Interviewer: Which surface of the target does the binder cover?

Designer: The target is a head-tail connector protein from an uncultured Alistipes species. The binder, an antibody Fv, covers its extended N-terminal stretch, neighboring helices and a short loop. Nothing here has been made or assayed, so all structures and binding effects are predictions.

Interviewer: The target sequence is: MMETPTPAFVTLTQLKRQCNVDYDDDDETLLAMGAAAEDTVIRMTNRPVAELVEAGDGRLPASLAQAVLILAGGFYAKREPDATLADVEWLIRPWQAI

The starting binder, numbered sequentially along each chain, is: VH: EVQLVESGGGLVQPGKSLKLSCEASGFISKYTQDHWVRQAPGRGLESVAYILGNAELIKYADAVKGRFTVSRDNAKNLLFLQMNILKSEDTAMYYCARPRGEIYYWGQGTMVTVSS VL: DIQMTQSPSSLPASLGDRVTINCQASQDIDGYLNWYQQKPGKAPKLLIYYADNLEDGVPSRFSGSGSGRDSSFTISSLESEDIGSYYCQQGYILRMTFGPGTKLEIK

In silico complex, binder last:
């Protein structure tokens, strides 16, 4: 079975609470969106994850963990088929040359 | 859903070295955590080490610092524990564990016995 | 590190009994608490994750609860296959730690 990418720091339970989901049908989707949100937030700090974890005393600092959950909630709300480039531009921008 | 299989355990003399392997299934990313956990006979579970991503963060229990080294081959989904300068107190069943969300998946363990 | 304590260390019980095991962390762990059953010679088996969620395939007689530093694990009616050791484990920080274990025995 092919495994869905999973976040390292936030949990499925937290993602479900953030998105107000009380059923299991979207578990794989929530995990994938959580992993994408986590990568985005960590890259936006422009700091190594090791430094963030040390600052958070063995976990992602609370404000960053909250940002991950908020961002994943946004991904989940916008999972409709008519997503536009504008909806993902901010995910791409950190990788863009100046 | 994640399957883990440890290998490489055995009987070794104090002061010698042994390398454990853990073969895992599933997706691996730059934030994937892997853990080595041991259990001495008749004792509880003790975290030995963990690794995050491409060795970006590695931590060891105090009892093994300087003697044990964790590494991971992400392309082959292989986790390793190099154990040097083995002591009798390192005698234990060694497990690898990988979290997926809040759930940790465990291998069956491989036994390491350090005895004269 | 987050230190975990567990009580009782040994729990003699009769079949059909309601059994409760308590676990305490040295700090608030925000529900990042798992419970495992371990049979001799076997890897730990996950029963309860994130304080109160039952793992798939685990009988409904098992349950968990907890908040802050304190968690508990309950077997509503003990069956013979429930004999073994039980461990709590925090996953709040990356370095996981375990309670010292509770050995559940037939009285």
């Amino acid at each position: 079975m092919m495994e869905t990418p999973t976040p390292a720091f936030v949990t499925l339970t937290q993602l479900k609470r953030q998105c107000n989901v009380d059923y299991d049908d979207d578990d794989e989707t929530l995990l994938a969106m959580g992993a994408a949100a986590e990568d985005t937030v960590i890259r936006m700090t422009n700091r190594p994850v090791a430094e963030l974890v040390e600052a958070g005393d063995g976990r992602l600092p609370a404000s960053l963990a909250q940002a991950v959950l908020i961002l994943a909630g946004g991904f989940y709300a916008k999972r409709e088929p008519d997503a536009t480039l504008a909806d993902v531009e901010w995910l791409i921008r950190p990788w863009q040359a100046i | 859903e994640v399957q883990l299989v440890e290998s490489g355990g055995g009987l070794v003399q104090p002061g010698k070295s042994l390398k454990l392997s853990c073969e895992a299934s599933g997706f691996i990313s730059k934030y994937t955590q892997d853990h080595w956990v041991r259990q001495a006979p008749g004792r509880g579970l003790e975290s030995v080490a963990y690794i995050l991503g491409n060795a970006e963060l590695i931590k060891y229990a105090d009892a093994v610092k300087g003697r044990f080294t964790v590494s991971r081959d992400n392309a082959k989904n292989l986790l390793f524990l190099q154990m040097n300068i083995l002591k009798s107190e390192d005698t234990a069943m060694y497990y690898c564990a990988r979290p997926r969300g809040e759930i940790y998946y465990w291998g069956q363990g491989t036994m390491v016995t350090v005895s004269s | 590190d987050i230190q975990m304590t567990q009580s009782p260390s040994s729990l003699p019980a009769s079949l059909g009994d309601r059994v409760t095991i308590n676990c305490q962390a040295s700090q608030d762990i925000d529900g990042y608490l798992n419970w495992y059953q371990q049979k001799p010679g076997k890897a730990p088996k996950l029963l309860i994750y994130y304080a109160d969620n039952l793992e798939d395939g685990v009988p409904s007689r098992f349950s968990g609860s907890g908040s802050g530093r304190d968690s508990s694990f309950t077997i509503s009616s003990l069956e013979s296959e429930d004999i073994g050791s039980y461990y709590c484990q925090q996953g709040y920080i990356l370095r996981m730690t375990f309670g010292p274990g509770t050995k559940l025995e037939i009285k």

Each mutant is compared with the baseline, the best design so far. What about heavy L52R with light Y32S?

Designer: Heavy Leu52 rests on target Val49, while light Tyr32 touches target Thr11 and Arg59 and hydrogen-bonds to Gln14. The calculation strongly disfavors the pair. No reliable pose emerges, so neither substitution can be singled out.

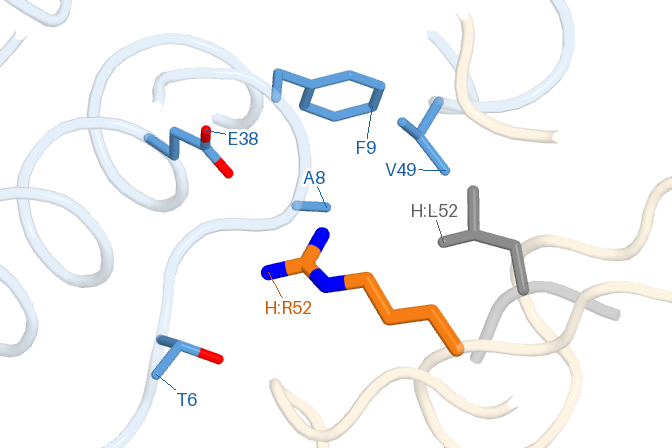
Heavy L52R near target Ala8, Phe9 and Val49, with the old side chain gray, the new one orange and the target blue. Here and below, any dashes link polar atoms that lie close in one sampled model; only those that persist from model to model count as bonds in the text.

Interviewer: And heavy R100H?

Designer: Arg100, in CDR-H3, forms salt bridges with target Glu3 and Glu28 and touches Thr6. The mutant is a better predicted binder and becomes the baseline. Histidine hydrogen-bonds to target Glu28 and contacts Met2, Thr6 and Leu31, while the heavy Gly101 backbone bonds to Thr6. A compact ring may fit here better than a long cation.

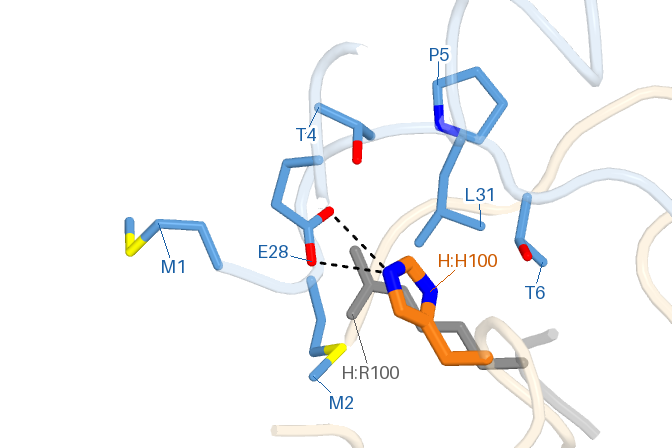
Heavy R100H near target Met2, Thr6, Glu28 and Leu31.

Interviewer: What do heavy L52I and P99D do together?

Designer: Leu52 lies against target Val49, and Pro99 grazes Thr6. By the model, this mutant is far less likely to bind, with no dependable pose. Branching near the backbone or losing proline's rigidity could be responsible.

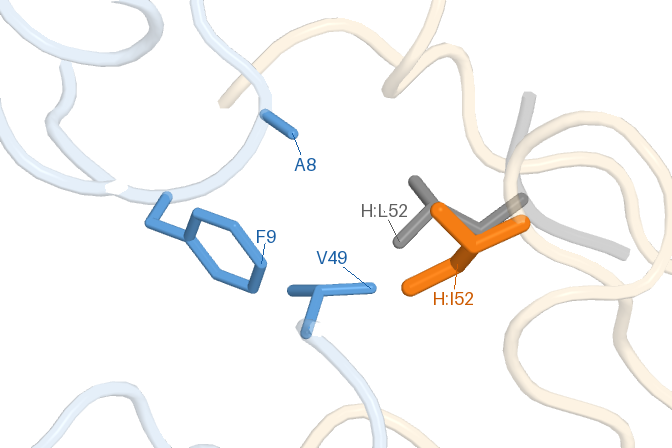
Heavy L52I near target Ala8, Phe9 and Val49.

Interviewer: How about heavy P99G with light D30A?

Designer: Both original residues only brush the target, at Thr6 and Gln14 respectively. Yet this is a much poorer predicted binder, with no trustworthy pose. Contacts don't explain it, though glycine may loosen CDR-H3.

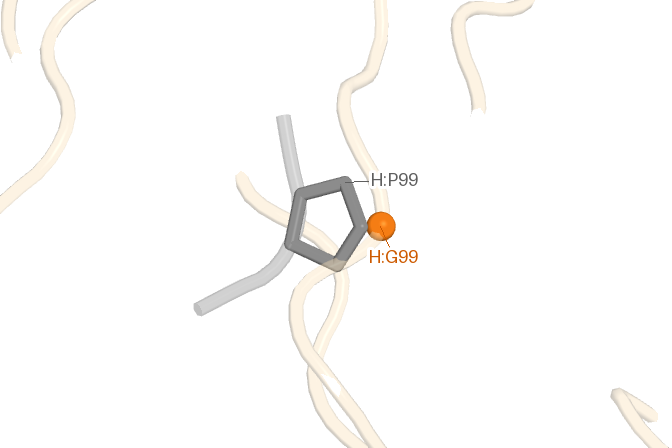
Heavy P99G, with no target residue close enough to draw.

Interviewer: Suppose we combine heavy L57A and light Y32E?

Designer: Heavy Leu57 covers target Ala50 and Val53, and light Tyr32 meets Thr11 and Gln14. The calculation favors this pair, and both carry forward. Heavy Ala57 keeps only the Ala50 contact, light Glu32 forms a salt bridge with target Arg59, and heavy Leu52 gains target Phe9. Charge pairing may help, but neither substitution is isolated.

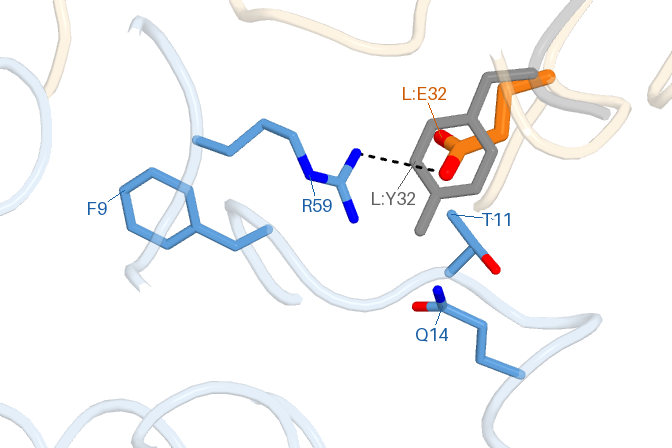
Light Y32E near target Thr11, Gln14 and Arg59.

Interviewer: What happens with heavy Y31F and light Y92Q?

Designer: Heavy Tyr31 hydrogen-bonds to target Asp39 and touches Ile42. Light Tyr92 lies against target Arg59 and bonds to it through the backbone. Binding is much less likely, by the model. Both replacements still touch those residues, but both hydrogen bonds vanish, which may account for the drop.

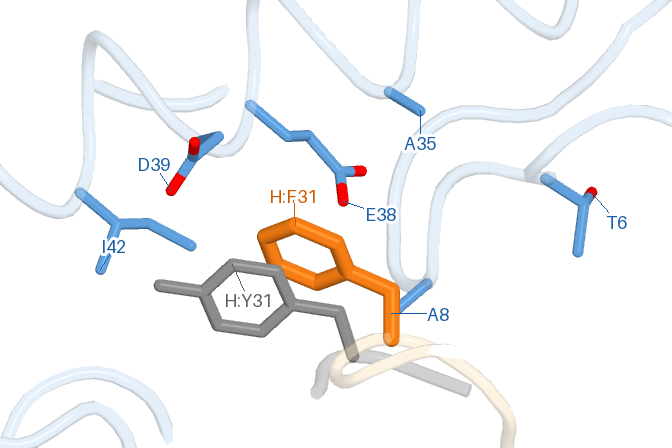
Heavy Y31F near target Ala8, Asp39 and Ile42.

Interviewer: And light Y50K with light Y92E?

Designer: Tyr50 sits on target Thr11 and Thr13, and Tyr92 on Arg59. The pair is heavily disfavored by the calculation. The pose shifts, lysine finds no lasting partner, and glutamate lands beside target Asp57. Lost aromatic packing and charge repulsion are both plausible causes.

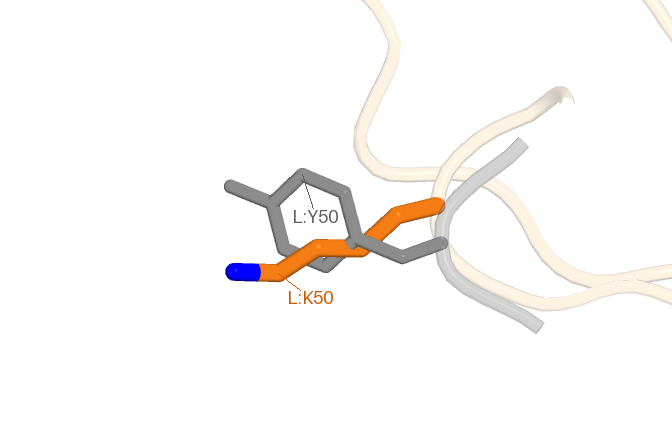
Light Y50K, with the old binder laid onto the new pose and no target residue near enough to draw.

Interviewer: What about phenylalanines, heavy L52F and light E32F?

Designer: Heavy Leu52 contacts target Phe9 and Val49, and light Glu32 pairs with Arg59. The result is a far poorer predicted binder without a credible pose. A ring at heavy 52 may crowd that patch, though the other substitution could contribute.

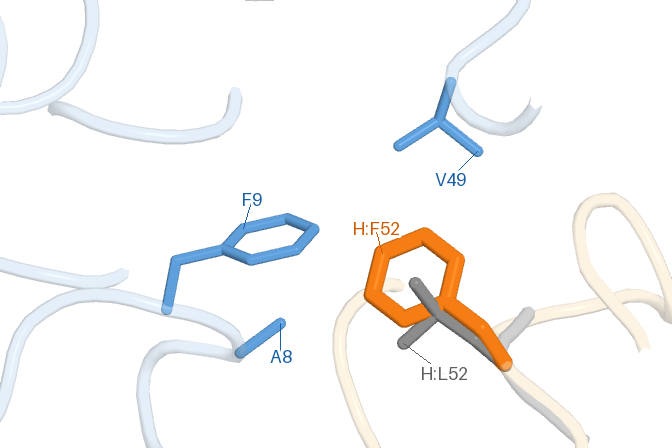
Heavy L52F, laid onto the earlier pose, near target Ala8, Phe9 and Val49.

Interviewer: How does heavy E102D fare?

Designer: Glu102 hydrogen-bonds to target Thr11 and Thr13 and touches Leu12. Predicted binding is about unchanged, so the baseline stays. Aspartate bonds to the target's Leu12 and Thr13 backbone and the Thr13 side chain. Either acid seems to suit this helix start, where backbone NH groups are typically exposed.

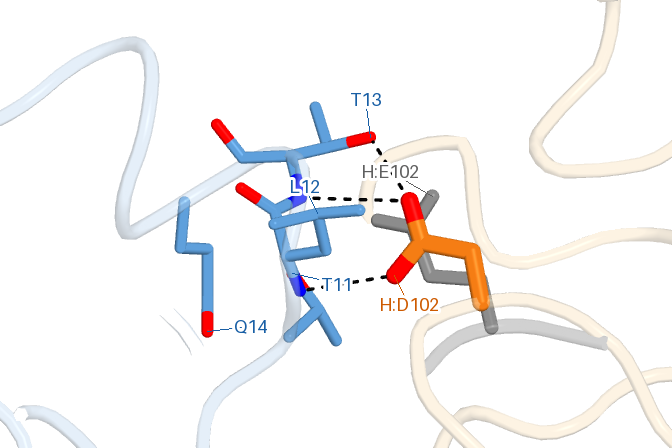
Heavy E102D near target Thr11, Leu12 and Thr13.

Interviewer: And heavy P99H with light Y92D?

Designer: Heavy Pro99 skims target Thr6, while light Tyr92 holds Arg59. The calculation disfavors this mutant. In a shifted pose, histidine hardly reaches target Ala8 and Gly58, and aspartate sits by target Asp57. Repulsion may again contribute, as may losing the proline.

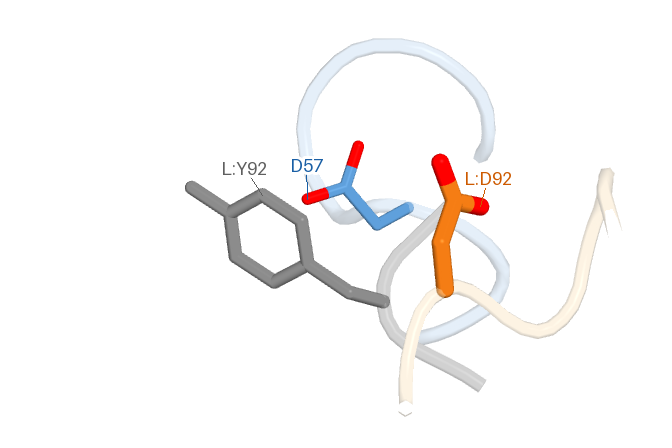
Light Y92D near target Asp57, with the old binder laid onto the new pose.

Interviewer: What comes of heavy E102K with light Y92H?

Designer: Heavy Glu102 bonds to target Thr11 and Thr13, and light Tyr92 to Arg59. The model makes binding far less likely and settles on no convincing pose. Lysine cannot accept hydrogen bonds as the acids do, a possible cause alongside the missing tyrosine.

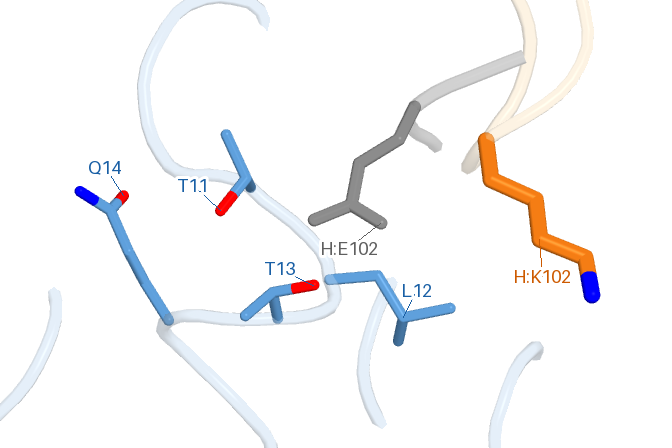
Heavy E102K, laid onto the earlier pose, near target Thr11, Leu12 and Thr13.

Interviewer: What about Y50L, on the heavy chain?

Designer: This CDR-H2 tyrosine makes only glancing contact with target Val53. Its replacement gives a poorer predicted binder. Leucine has no stable target contact, and heavy Phe27 loses target Thr4 and Pro5. The ring may support the surrounding loops.

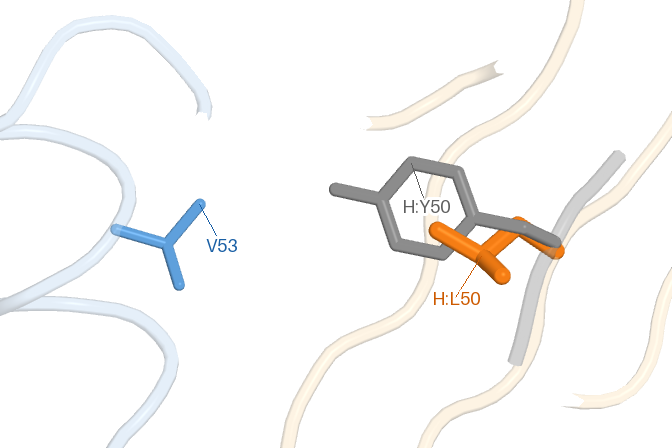
Heavy Y50L near target Val53.

Interviewer: And heavy Q33W?

Designer: Gln33, in CDR-H1, hydrogen-bonds to the backbone of target Ala8. Tryptophan is strongly disfavored by the calculation. It keeps that bond and adds packing on target Ala8, Phe9 and Val53, but heavy Leu52 loses Phe9 and heavy Glu56 loses Val49. Its bulk probably displaces neighbors.

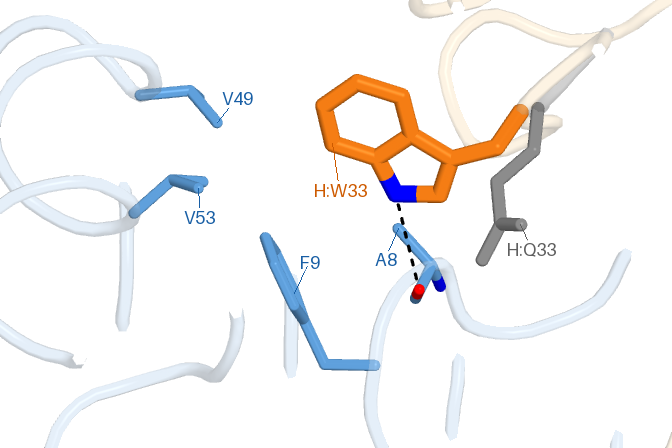
Heavy Q33W near target Ala8, Phe9 and Val53.

Interviewer: How about heavy E56V with light E32S?

Designer: Heavy Glu56 leans on target Val49, and light Glu32 has its salt bridge to Arg59. The mutant is about as likely to bind, by the model, and isn't kept. Valine retains Val49 and adds a backbone bond to target Ala50, while serine makes no steady contact. Either the salt bridge is dispensable or valine offsets its loss.

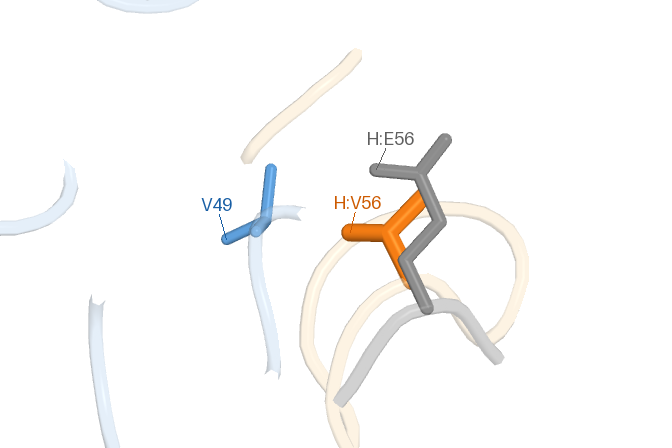
Heavy E56V near target Val49.

Interviewer: And heavy Y31Q together with heavy E102D?

Designer: Tyr31 engages target Asp39 and Ile42, and Glu102 spans Thr11 to Thr13. This combination is favored by the calculation and becomes the baseline. Glutamine hydrogen-bonds to target Glu38 and the Ala35 backbone, while aspartate again grips Leu12 and Thr13. Since E102D alone makes little difference, glutamine's bonds to the helix probably supply the gain.

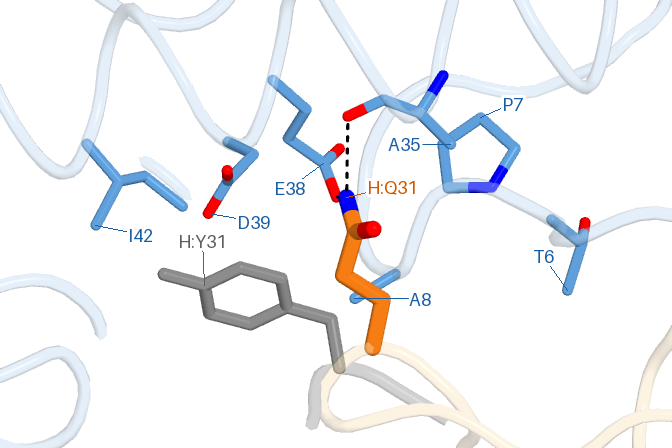
Heavy Y31Q near target Ala35, Glu38, Asp39 and Ile42.

Interviewer: What follows from heavy Q31H and H100A?

Designer: Gln31 bonds to target Ala35 and Glu38, and His100 bonds to Glu28 while touching Thr6 and Leu31. The mutant is a much poorer predicted binder. The new histidine merely contacts target Pro7 and Asp39, and alanine scarcely reaches Thr6. Losing hydrogen bonds at both sites is the likely cost.

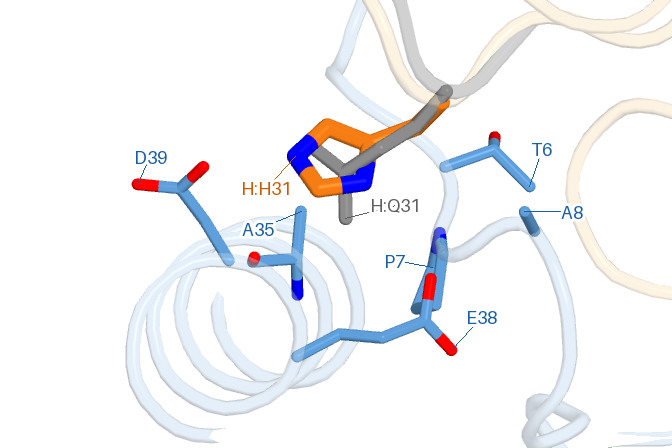
Heavy Q31H near target Pro7, Ala35, Glu38 and Asp39.

Interviewer: And heavy Y50V?

Designer: Tyr50 still just grazes target Val53. By the model, valine makes binding far less likely. It has no consistent target contact, and heavy Phe27 loses target Glu3, Thr4 and Pro5. As with leucine, this suggests an indirect, structural role for the tyrosine.

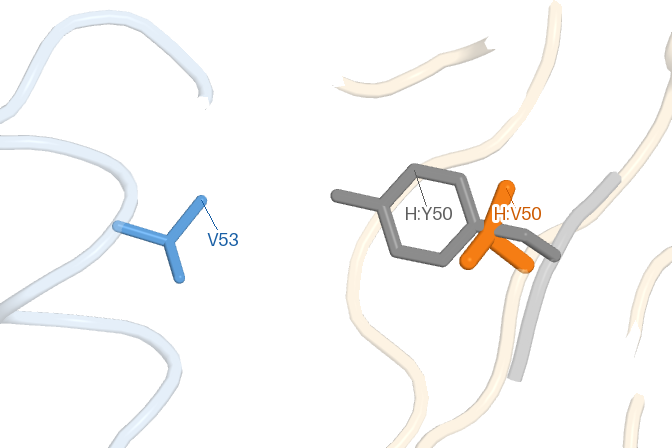
Heavy Y50V near target Val53.

Interviewer: Which design is best overall?

Designer: The one carrying heavy Y31Q, L57A, R100H and E102D with light Y32E. It is a far better predicted binder than the start, with a confidently modelled interface.

Its sequence is: VH: EVQLVESGGGLVQPGKSLKLSCEASGFISKQTQDHWVRQAPGRGLESVAYILGNAEAIKYADAVKGRFTVSRDNAKNLLFLQMNILKSEDTAMYYCARPHGDIYYWGQGTMVTVSS VL: DIQMTQSPSSLPASLGDRVTINCQASQDIDGELNWYQQKPGKAPKLLIYYADNLEDGVPSRFSGSGSGRDSSFTISSLESEDIGSYYCQQGYILRMTFGPGTKLEIK

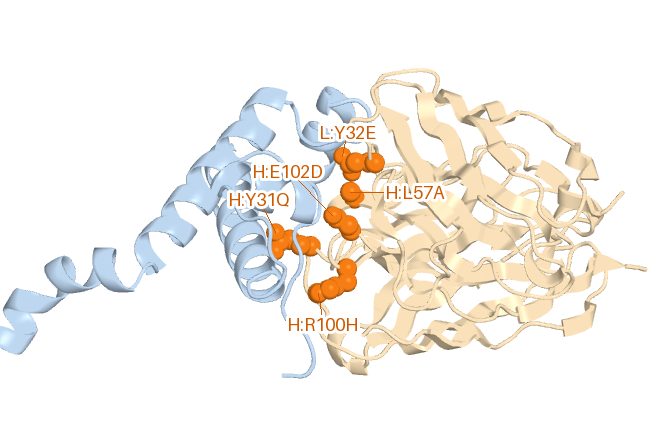
The final complex, with the target pale blue, the binder pale orange and side chains that differ from the start as orange spheres.

Interviewer: So what does this target want from a binder?

Designer: The predictions favor well-fitted hydrogen bonding. On the heavy chain, that means glutamine at 31 for target Ala35 and Glu38, glutamine at 33 for the Ala8 backbone, histidine at 100 for Glu28, and either acid at 102 for Leu12 and Thr13. Glutamate at light 32 complements target Arg59 but may be replaceable.

They also favor keeping heavy Leu52 on target Phe9, light Tyr50 on Thr11 and Thr13, light Tyr92 on Arg59, and heavy Pro99, although these four change only in paired substitutions. Heavy Phe27 on the target's N-terminal stretch and light Leu94 on Phe9 and Val53 add packing but are never varied.

The calculation argues against tryptophan at heavy 33 and smaller aliphatic residues at heavy 50, however little that tyrosine touches the target. More tentatively, it disfavors lysine at heavy 102 and acids at light 92, which end up beside target Asp57.